Q: What is the target, and what is the starting binder?

A: The target is a cystatin domain-containing protein, and the binder is a 78-residue minibinder. All structures and binding effects here come from computation rather than measurement.

Q: The target sequence is: MMAGGLSTPKPATPEVQAIAEQVKAQLEAKVNQSCPIYEAVSYCLQVVAGTNYFIKVHVGPGEKDFAHLRVFEALPVYGGQVELAGFQLGKTRDEPIAYF

The starting binder is: MSEASRLFVRQVRRVERRLGVPLSLASFLRELAEAGFSEIDIRYLRIIWELVEEGDPVGGPAPGPIRALMERLLRALQ

A model of the two together, with the target as the first chain:
């Protein structure tokens, strides 16, 4: 277990939105729902043999319609894939991103 | 400062010595692009530079990949 290792939170950028978009279909499949609202809000980083992005994504109109996604971007030597490695639903806008 | 952060800083200093000039983030990224690094490798190293600059952790098993990428850049500059 890697306790404490996330960067401070940062506001989403177009680059982070693009990372989130690459796993949108994976999230939709896992929750068996489409996500017509899908807007990255903020993120934390963890550097490993690639990058773990912990992204807060706005996924609906309600107060608890934020998700935290763990998205792993592998270095090219390890395949160069972007995968949804975990997620948590039912988050609020101001709820801090924590390691999971 | 983590082992990975210390390694990264040391390797940047080696690149500066090879080039004969200090590096900024912009010039570092330019050297990587000119040496033919992929967009993903460049993003990875940019993230590390920015985390080190901000004092954020550079954790996990990053020393191995950092060493490999920076040694590759050093070899390209020989």
């Amino acid at each position: 277990m890697m306790a404490g290792g996330l960067s401070t939170p940062k506001p989403a950028t177009p680059e982070v939105q693009a990372i989130a978009e690459q796993v949108k279909a994976q999230l939709e499949a896992k929750v068996n729902q489409s996500c017509p609202i899908y807007e990255a809000v903020s993120y934390c980083l963890q550097v490993v043999a690639g990058t773990n992005y912990f992204i807060k994504v706005h996924v609906g109109p309600g107060e608890k319609d934020f998700a935290h996604l763990r998205v792993f971007e592998a270095l090219p030597v390890y395949g160069g894939q972007v995968e949804l490695a975990g997620f948590q639903l039912g988050k609020t806008r101001d709820e801090p991103i924590a390691y999971f | 400062m983590s082992e990975a952060s210390r390694l990264f800083v040391r390797q940047v200093r080696r690149v500066e010595r090879r080039l004969g000039v200090p590096l900024s983030l912009a010039s570092f990224l330019r050297e990587l692009a000119e040496a033919g690094f992929s967009e993903i490798d460049i993003r990875y190293l940019r993230i590390i530079w920015e985390l080190v600059e901000e004092g954020d952790p550079v954790g996990g098993p990053a020393p191995g990949p950092i060493r490999a990428l920076m040694e590759r850049l050093l070899r390209a500059l020989q």

What does the site look like?

A: The target offers a largely nonpolar patch around Leu45, Val47, Val48, Leu75 and Pro76, along with polar Ser7 and Thr8, basic Lys10, and acidic Glu15 and Glu73. The binder meets it with helix 3, the following loop and helix 4. Each mutant is built on and compared with the template, meaning the best design so far.

Q: Quick check on p.Asp56Met: gain, loss, or wash?

A: A large predicted loss. In the binder's loop, Asp56 rests against target Ser7 and Thr8, hydrogen-bonds to Thr8's backbone and side chain, and forms a salt bridge with target Lys10. The mutant cannot be placed reliably on the target, probably because methionine cannot replace those polar interactions.

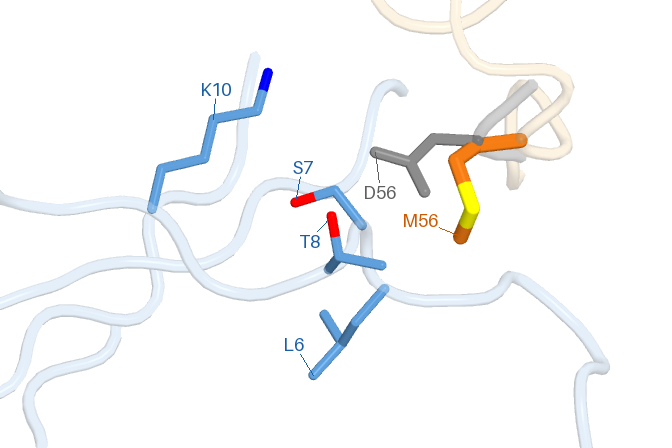
p.Asp56Met, with the old side chain gray, the new one orange, and target Leu6, Ser7, Thr8 and Lys10 blue. Dashes in these pictures mark polar contacts in a single prediction; some don't hold up in repeat predictions, and the text doesn't count them.

Q: With p.Leu51Phe, would the binder hold the target more firmly?

A: No, far less firmly, by prediction. Leu51 in binder helix 3 only grazes target Ser7, Lys10, Leu45 and Val47. Phenylalanine presses against all but the lysine, yet binder Asp56 loses its hydrogen bonds to target Thr8, and binder Ile40 leaves target Gly80. The larger ring may push other contacts out of alignment.

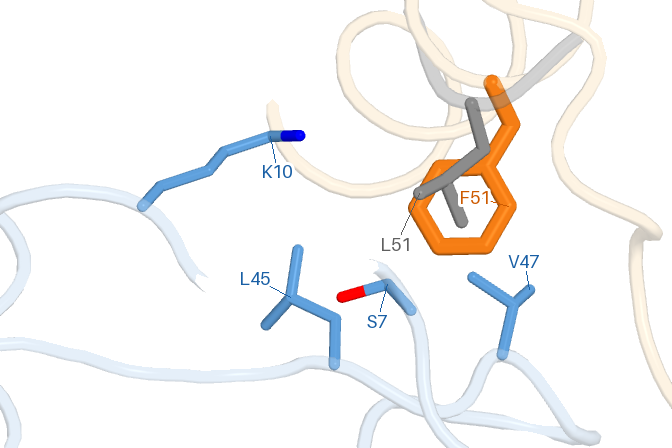
p.Leu51Phe beside target Ser7, Lys10, Leu45 and Val47.

Q: Describe the change in predicted affinity from p.Arg43Ala with p.Tyr44Phe.

A: Predicted affinity falls sharply. On binder helix 3, Arg43 forms salt bridges with target Glu15 and Glu73, while Tyr44 lies against target Val47, Gly50 and Leu75 and hydrogen-bonds to the backbone of target Val48. Both the charge and the hydroxyl disappear, and no dependable bound structure emerges. Either change could be responsible.

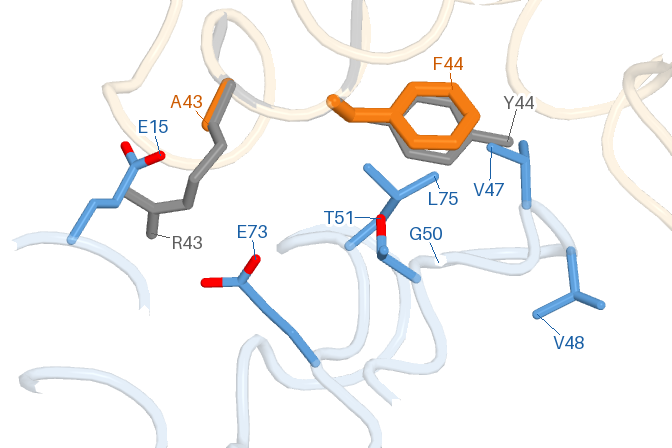
p.Arg43Ala and p.Tyr44Phe laid onto the template's pose, near target Glu15, Val47, Val48, Glu73 and Leu75.

Q: What does p.Tyr44Arg with p.Val58Leu do to affinity?

A: Lowers it greatly, the prediction says, leaving the binder's placement uncertain. Binder Tyr44 and the loop residue Val58 both touch target Val47 in the template. A charged arginine plausibly suits that nonpolar patch poorly, though the larger leucine may contribute too.

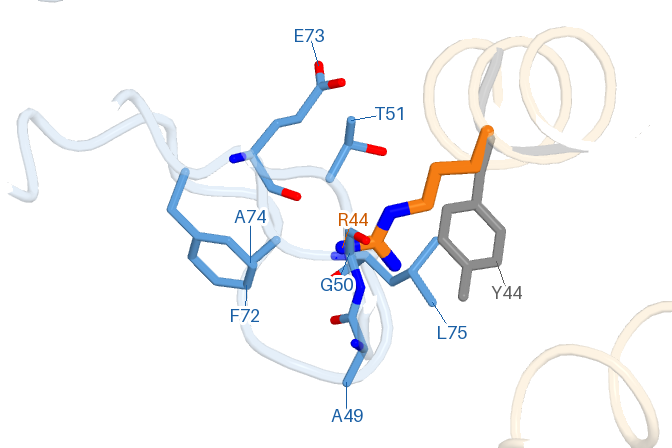
p.Tyr44Arg laid onto the template's pose, near target Ala49, Gly50, Glu73 and Leu75.

Q: If p.Asp41Pro were the only difference from the template, would binding stay the same?

A: No, it is expected to decrease greatly. Either residue touches target Pro76. Binder Leu69 gains contact with target Leu75, while binder Ile40 loses target Gly80. Those shifts hardly explain the drop, though proline may strain helix 3.

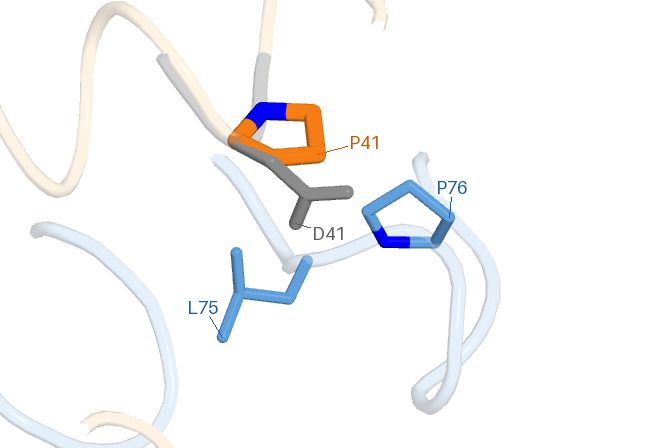
p.Asp41Pro beside target Leu75 and Pro76.

Q: Is the mutant with p.Ile40Leu and p.Leu51Gly a weaker or stronger partner?

A: Much weaker, as modelled, with no trustworthy bound arrangement. In the template, Ile40 on helix 3 sits against target Glu73, Pro76 and Gly80. Leucine branches differently, while glycine at binder position 51 removes a nonpolar side chain and may loosen the helix. Their effects cannot be separated.

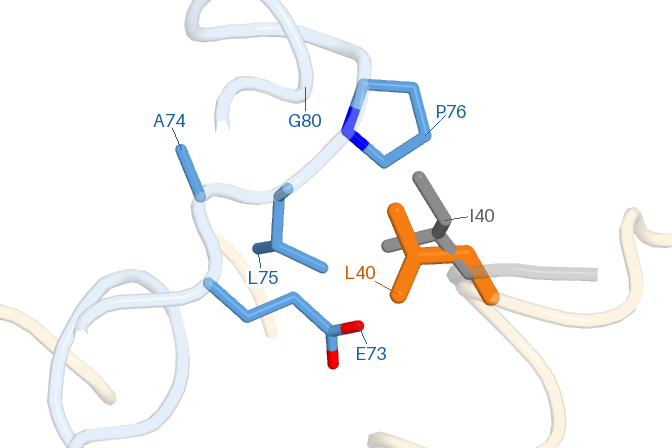
p.Ile40Leu beside target Glu73, Leu75, Pro76 and Gly80.

Q: Is p.Arg46His a gain, a loss, or a wash?

A: A predicted loss. Arg46 on binder helix 3 forms a salt bridge with target Glu15, whereas histidine makes no lasting contact. Binder Ile40 also loses target Gly80. Shorter and mostly uncharged, histidine is probably a poor partner for the glutamate.

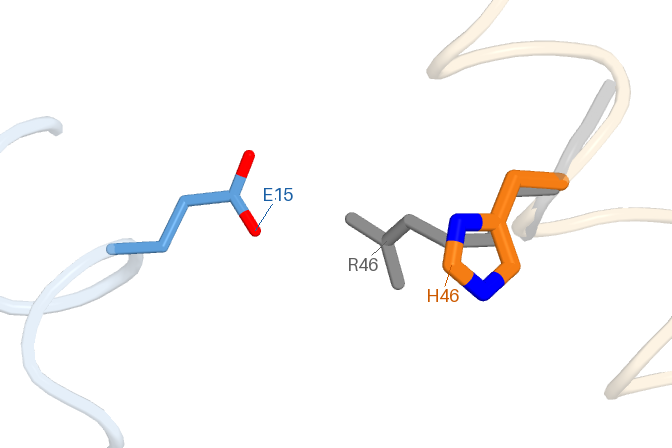
p.Arg46His beside target Glu15.

Q: Would p.Gly59Pro give the binder a firmer hold?

A: No, the computed hold is far weaker. Gly59 in the binder's loop just brushes target Val47, while proline meets target Leu6 and Gln46. Binder Leu51 and Leu69 gain contacts, but binder Ile40, Pro57 and Pro65 lose target Gly80, Gly5 and Leu75, respectively. A stiffer loop may seat the binder differently.

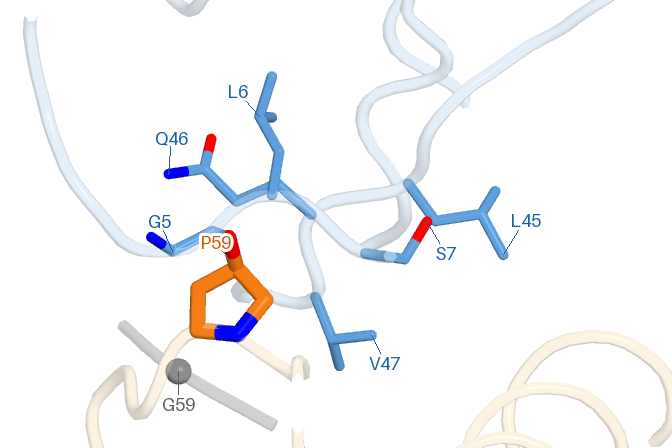
p.Gly59Pro beside target Gly5, Leu6, Gln46 and Val47.

Q: How does predicted affinity respond to p.Asp56Glu?

A: Predicted affinity rises, and this mutant becomes the template. Binder Glu56 keeps the packing against target Ser7 and Thr8, the hydrogen bonds to Thr8 and the salt bridge to target Lys10. The unchanged contacts do not explain the gain, but the longer side chain may position its carboxylate more comfortably.

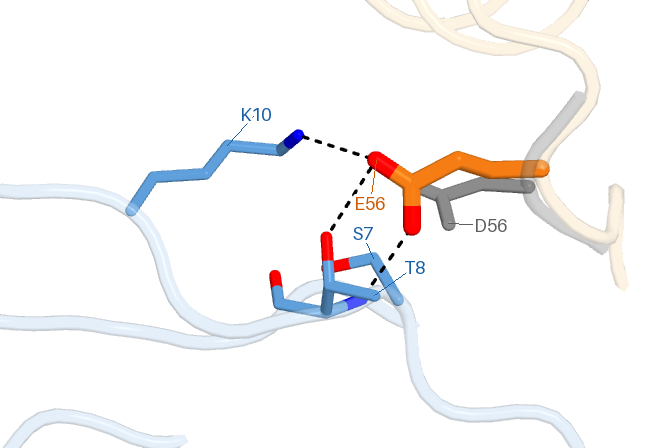
p.Asp56Glu beside target Ser7, Thr8 and Lys10.

Q: What does p.Ala62Leu do to affinity?

A: Lowers it, by prediction. Ala62, at the start of binder helix 4, lightly touches target Val47 and Val48, and leucine finds no consistent contact. A small side chain may simply fit this corner better.

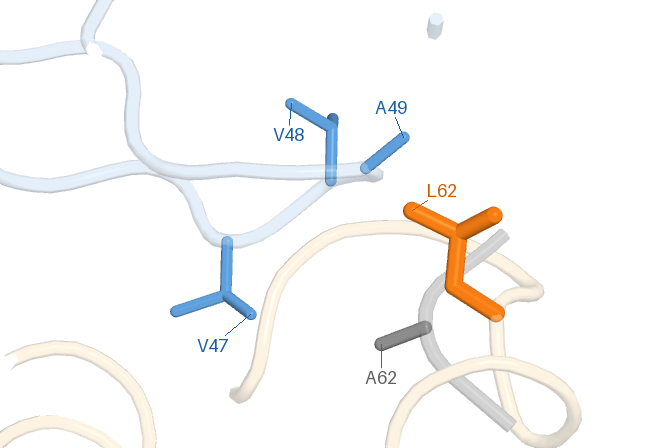
p.Ala62Leu beside target Val47, Val48 and Ala49.

Q: If p.Arg43Glu and p.Gly59Trp were the only differences, would binding stay the same?

A: No, predicted binding would drop steeply, with no reliable placement. Glutamate at binder position 43 would face target Glu15 and Glu73, likely turning attraction into repulsion. In this template, binder Gly59 makes a backbone-to-backbone hydrogen bond with target Val47, which bulky tryptophan could disrupt. Neither change can be blamed alone.

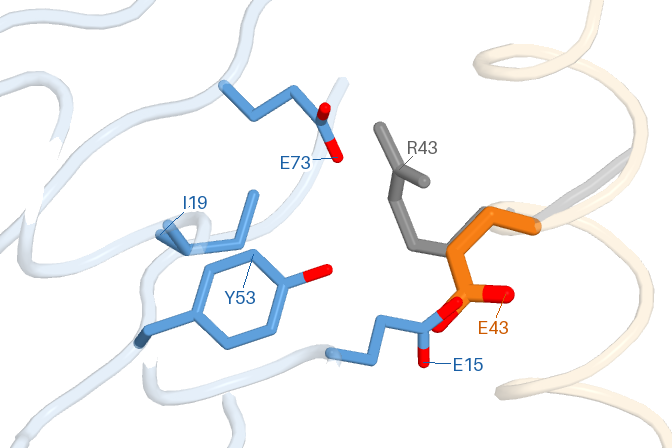
p.Arg43Glu laid onto the template's pose, near target Glu15, Ile19, Tyr53 and Glu73.

Q: On the template carrying Glu56, is the p.Leu51Phe mutant a weaker or stronger partner?

A: Much weaker, it appears from the prediction. Binder Leu51 skims target Ser7, Lys10 and Val47, and with phenylalanine no convincing complex forms. The ring seems to fit poorly with either acid at binder position 56.

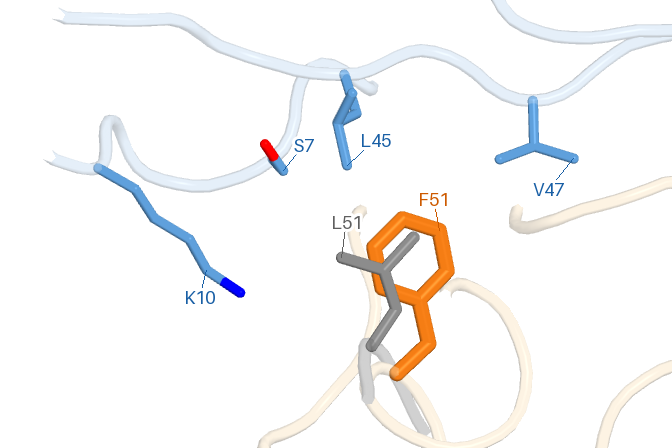
p.Leu51Phe with target Ser7, Lys10, Leu45 and Val47.

Q: Quick check on p.Ser5Ala with p.Pro61Gln: gain, loss, or wash?

A: A predicted gain, and both changes join Glu56 in the template. Binder position 5, in helix 1, has no stable target contact either way. In the loop, Gln61 touches target Val48 as proline does, while binder Glu56 loses its salt bridge to target Lys10. The contacts do not account for the gain. Alanine might steady its helix, or glutamine might relax the loop, but neither is tested alone.

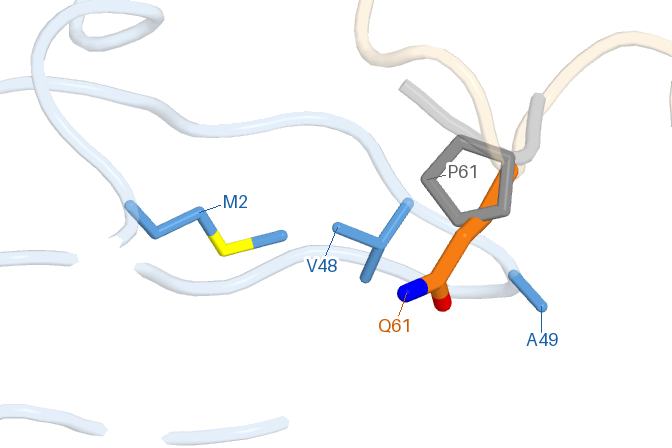
p.Pro61Gln beside target Met2, Val48 and Ala49.

Q: With p.Gly59Tyr, would the binder hold on more firmly?

A: No, less firmly, as modelled. The backbone hydrogen bond to target Val47 disappears, and tyrosine only grazes that residue and target Gly4. Binder Ile47, Ala62 and Leu69 gain contacts, but binder Pro57, Gln61 and Pro65 lose target Gly5, Val48 and Leu75, respectively. Glycine's small size and flexibility probably let the loop approach closely.

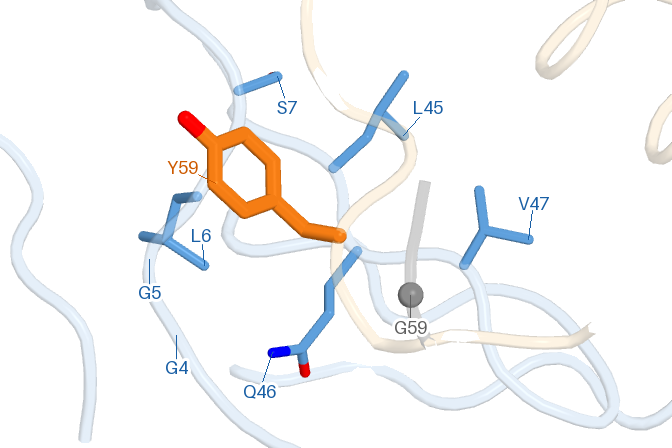
p.Gly59Tyr beside target Gly4, Gly5, Gln46 and Val47.

Q: Describe the change in predicted affinity from p.Ile40Gln with p.Gly64Pro.

A: Predicted affinity falls. The template's Ile40 touches target Glu73, Leu75, Pro76 and Gly80. Glutamine keeps the Pro76 contact and hydrogen-bonds to Glu73 and the Gly80 backbone. In binder helix 4, Pro64 reaches target Val47, where glycine has no lasting contact, but binder Gln61 loses target Val48. This pair alone cannot show which change is costly.

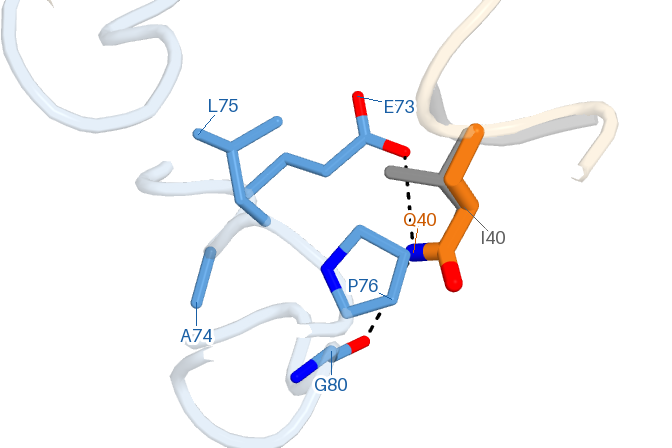
p.Ile40Gln beside target Glu73, Leu75, Pro76 and Gly80.

Q: What does p.Ile40Gln alone do to affinity?

A: Nothing meaningful; predicted affinity holds steady and the template stays. Binder Gln40 retains only target Pro76, while binder Ile47 gains target Tyr53. That tolerance suggests the preceding loss comes from p.Gly64Pro, alone or in combination.

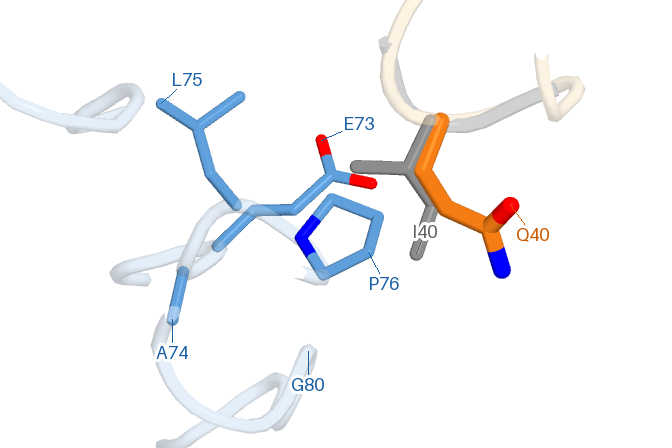
p.Ile40Gln with target Glu73, Ala74, Leu75, Pro76 and Gly80.

Q: If p.Ile40Gln and p.Glu71Asp were the only differences, would binding stay the same?

A: Yes, it is expected to stay about the same, and neither change is kept. Binder Gln40 again rests against target Pro76 alone. Position 71 in binder helix 4 has no persistent target contact with either acid, which may explain why shortening it matters little.

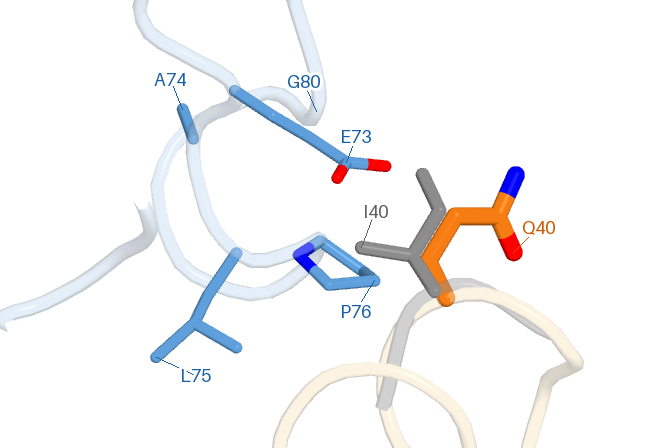
p.Ile40Gln near target Glu73, Leu75, Pro76 and Gly80.

Q: Which design is best overall?

A: The one carrying p.Ser5Ala, p.Asp56Glu and p.Pro61Gln. It is predicted to bind far better than the start, and its interface is modelled with confidence. Its sequence is: MSEAARLFVRQVRRVERRLGVPLSLASFLRELAEAGFSEIDIRYLRIIWELVEEGEPVGGQAPGPIRALMERLLRALQ

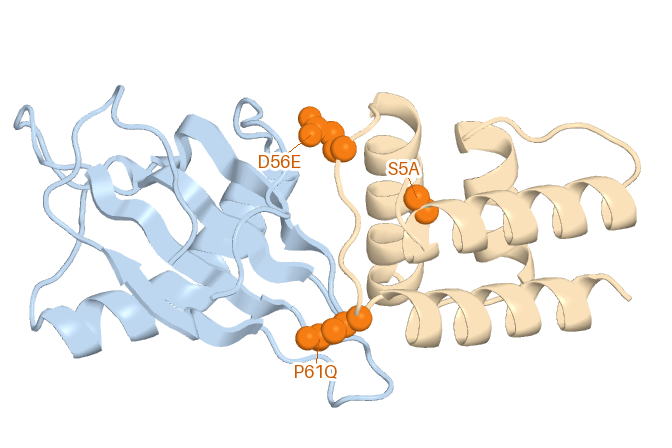
The whole final complex, with the target pale blue, the binder pale orange, and side chains that differ from the start as orange spheres.

Q: What does this target want from a binder?

A: The predictions favor nonpolar cover for target Leu45, Val47 and Leu75, supplied by binder Tyr44, Ile47, Ile48, Leu51, Val58 and Pro65, with the tyrosine also hydrogen-bonding to the backbone of target Val48. Around that patch they favor complementary charges: binder Arg43 facing target Glu15 and Glu73, binder Arg46 facing target Glu15, and binder Glu54 facing target Lys10. In the binder's loop they favor an acid at 56, preferably glutamate, to hydrogen-bond with target Thr8, and glycine at 59 to meet the backbone of target Val47. Binder position 40 accepts isoleucine or glutamine.

They disfavor methionine at binder position 56, histidine at 46, extra bulk at 51, 59 or 62, and proline at 41, 59 and probably 64. Replacing binder Arg43 or Tyr44 also looks risky, though that evidence comes only from paired changes.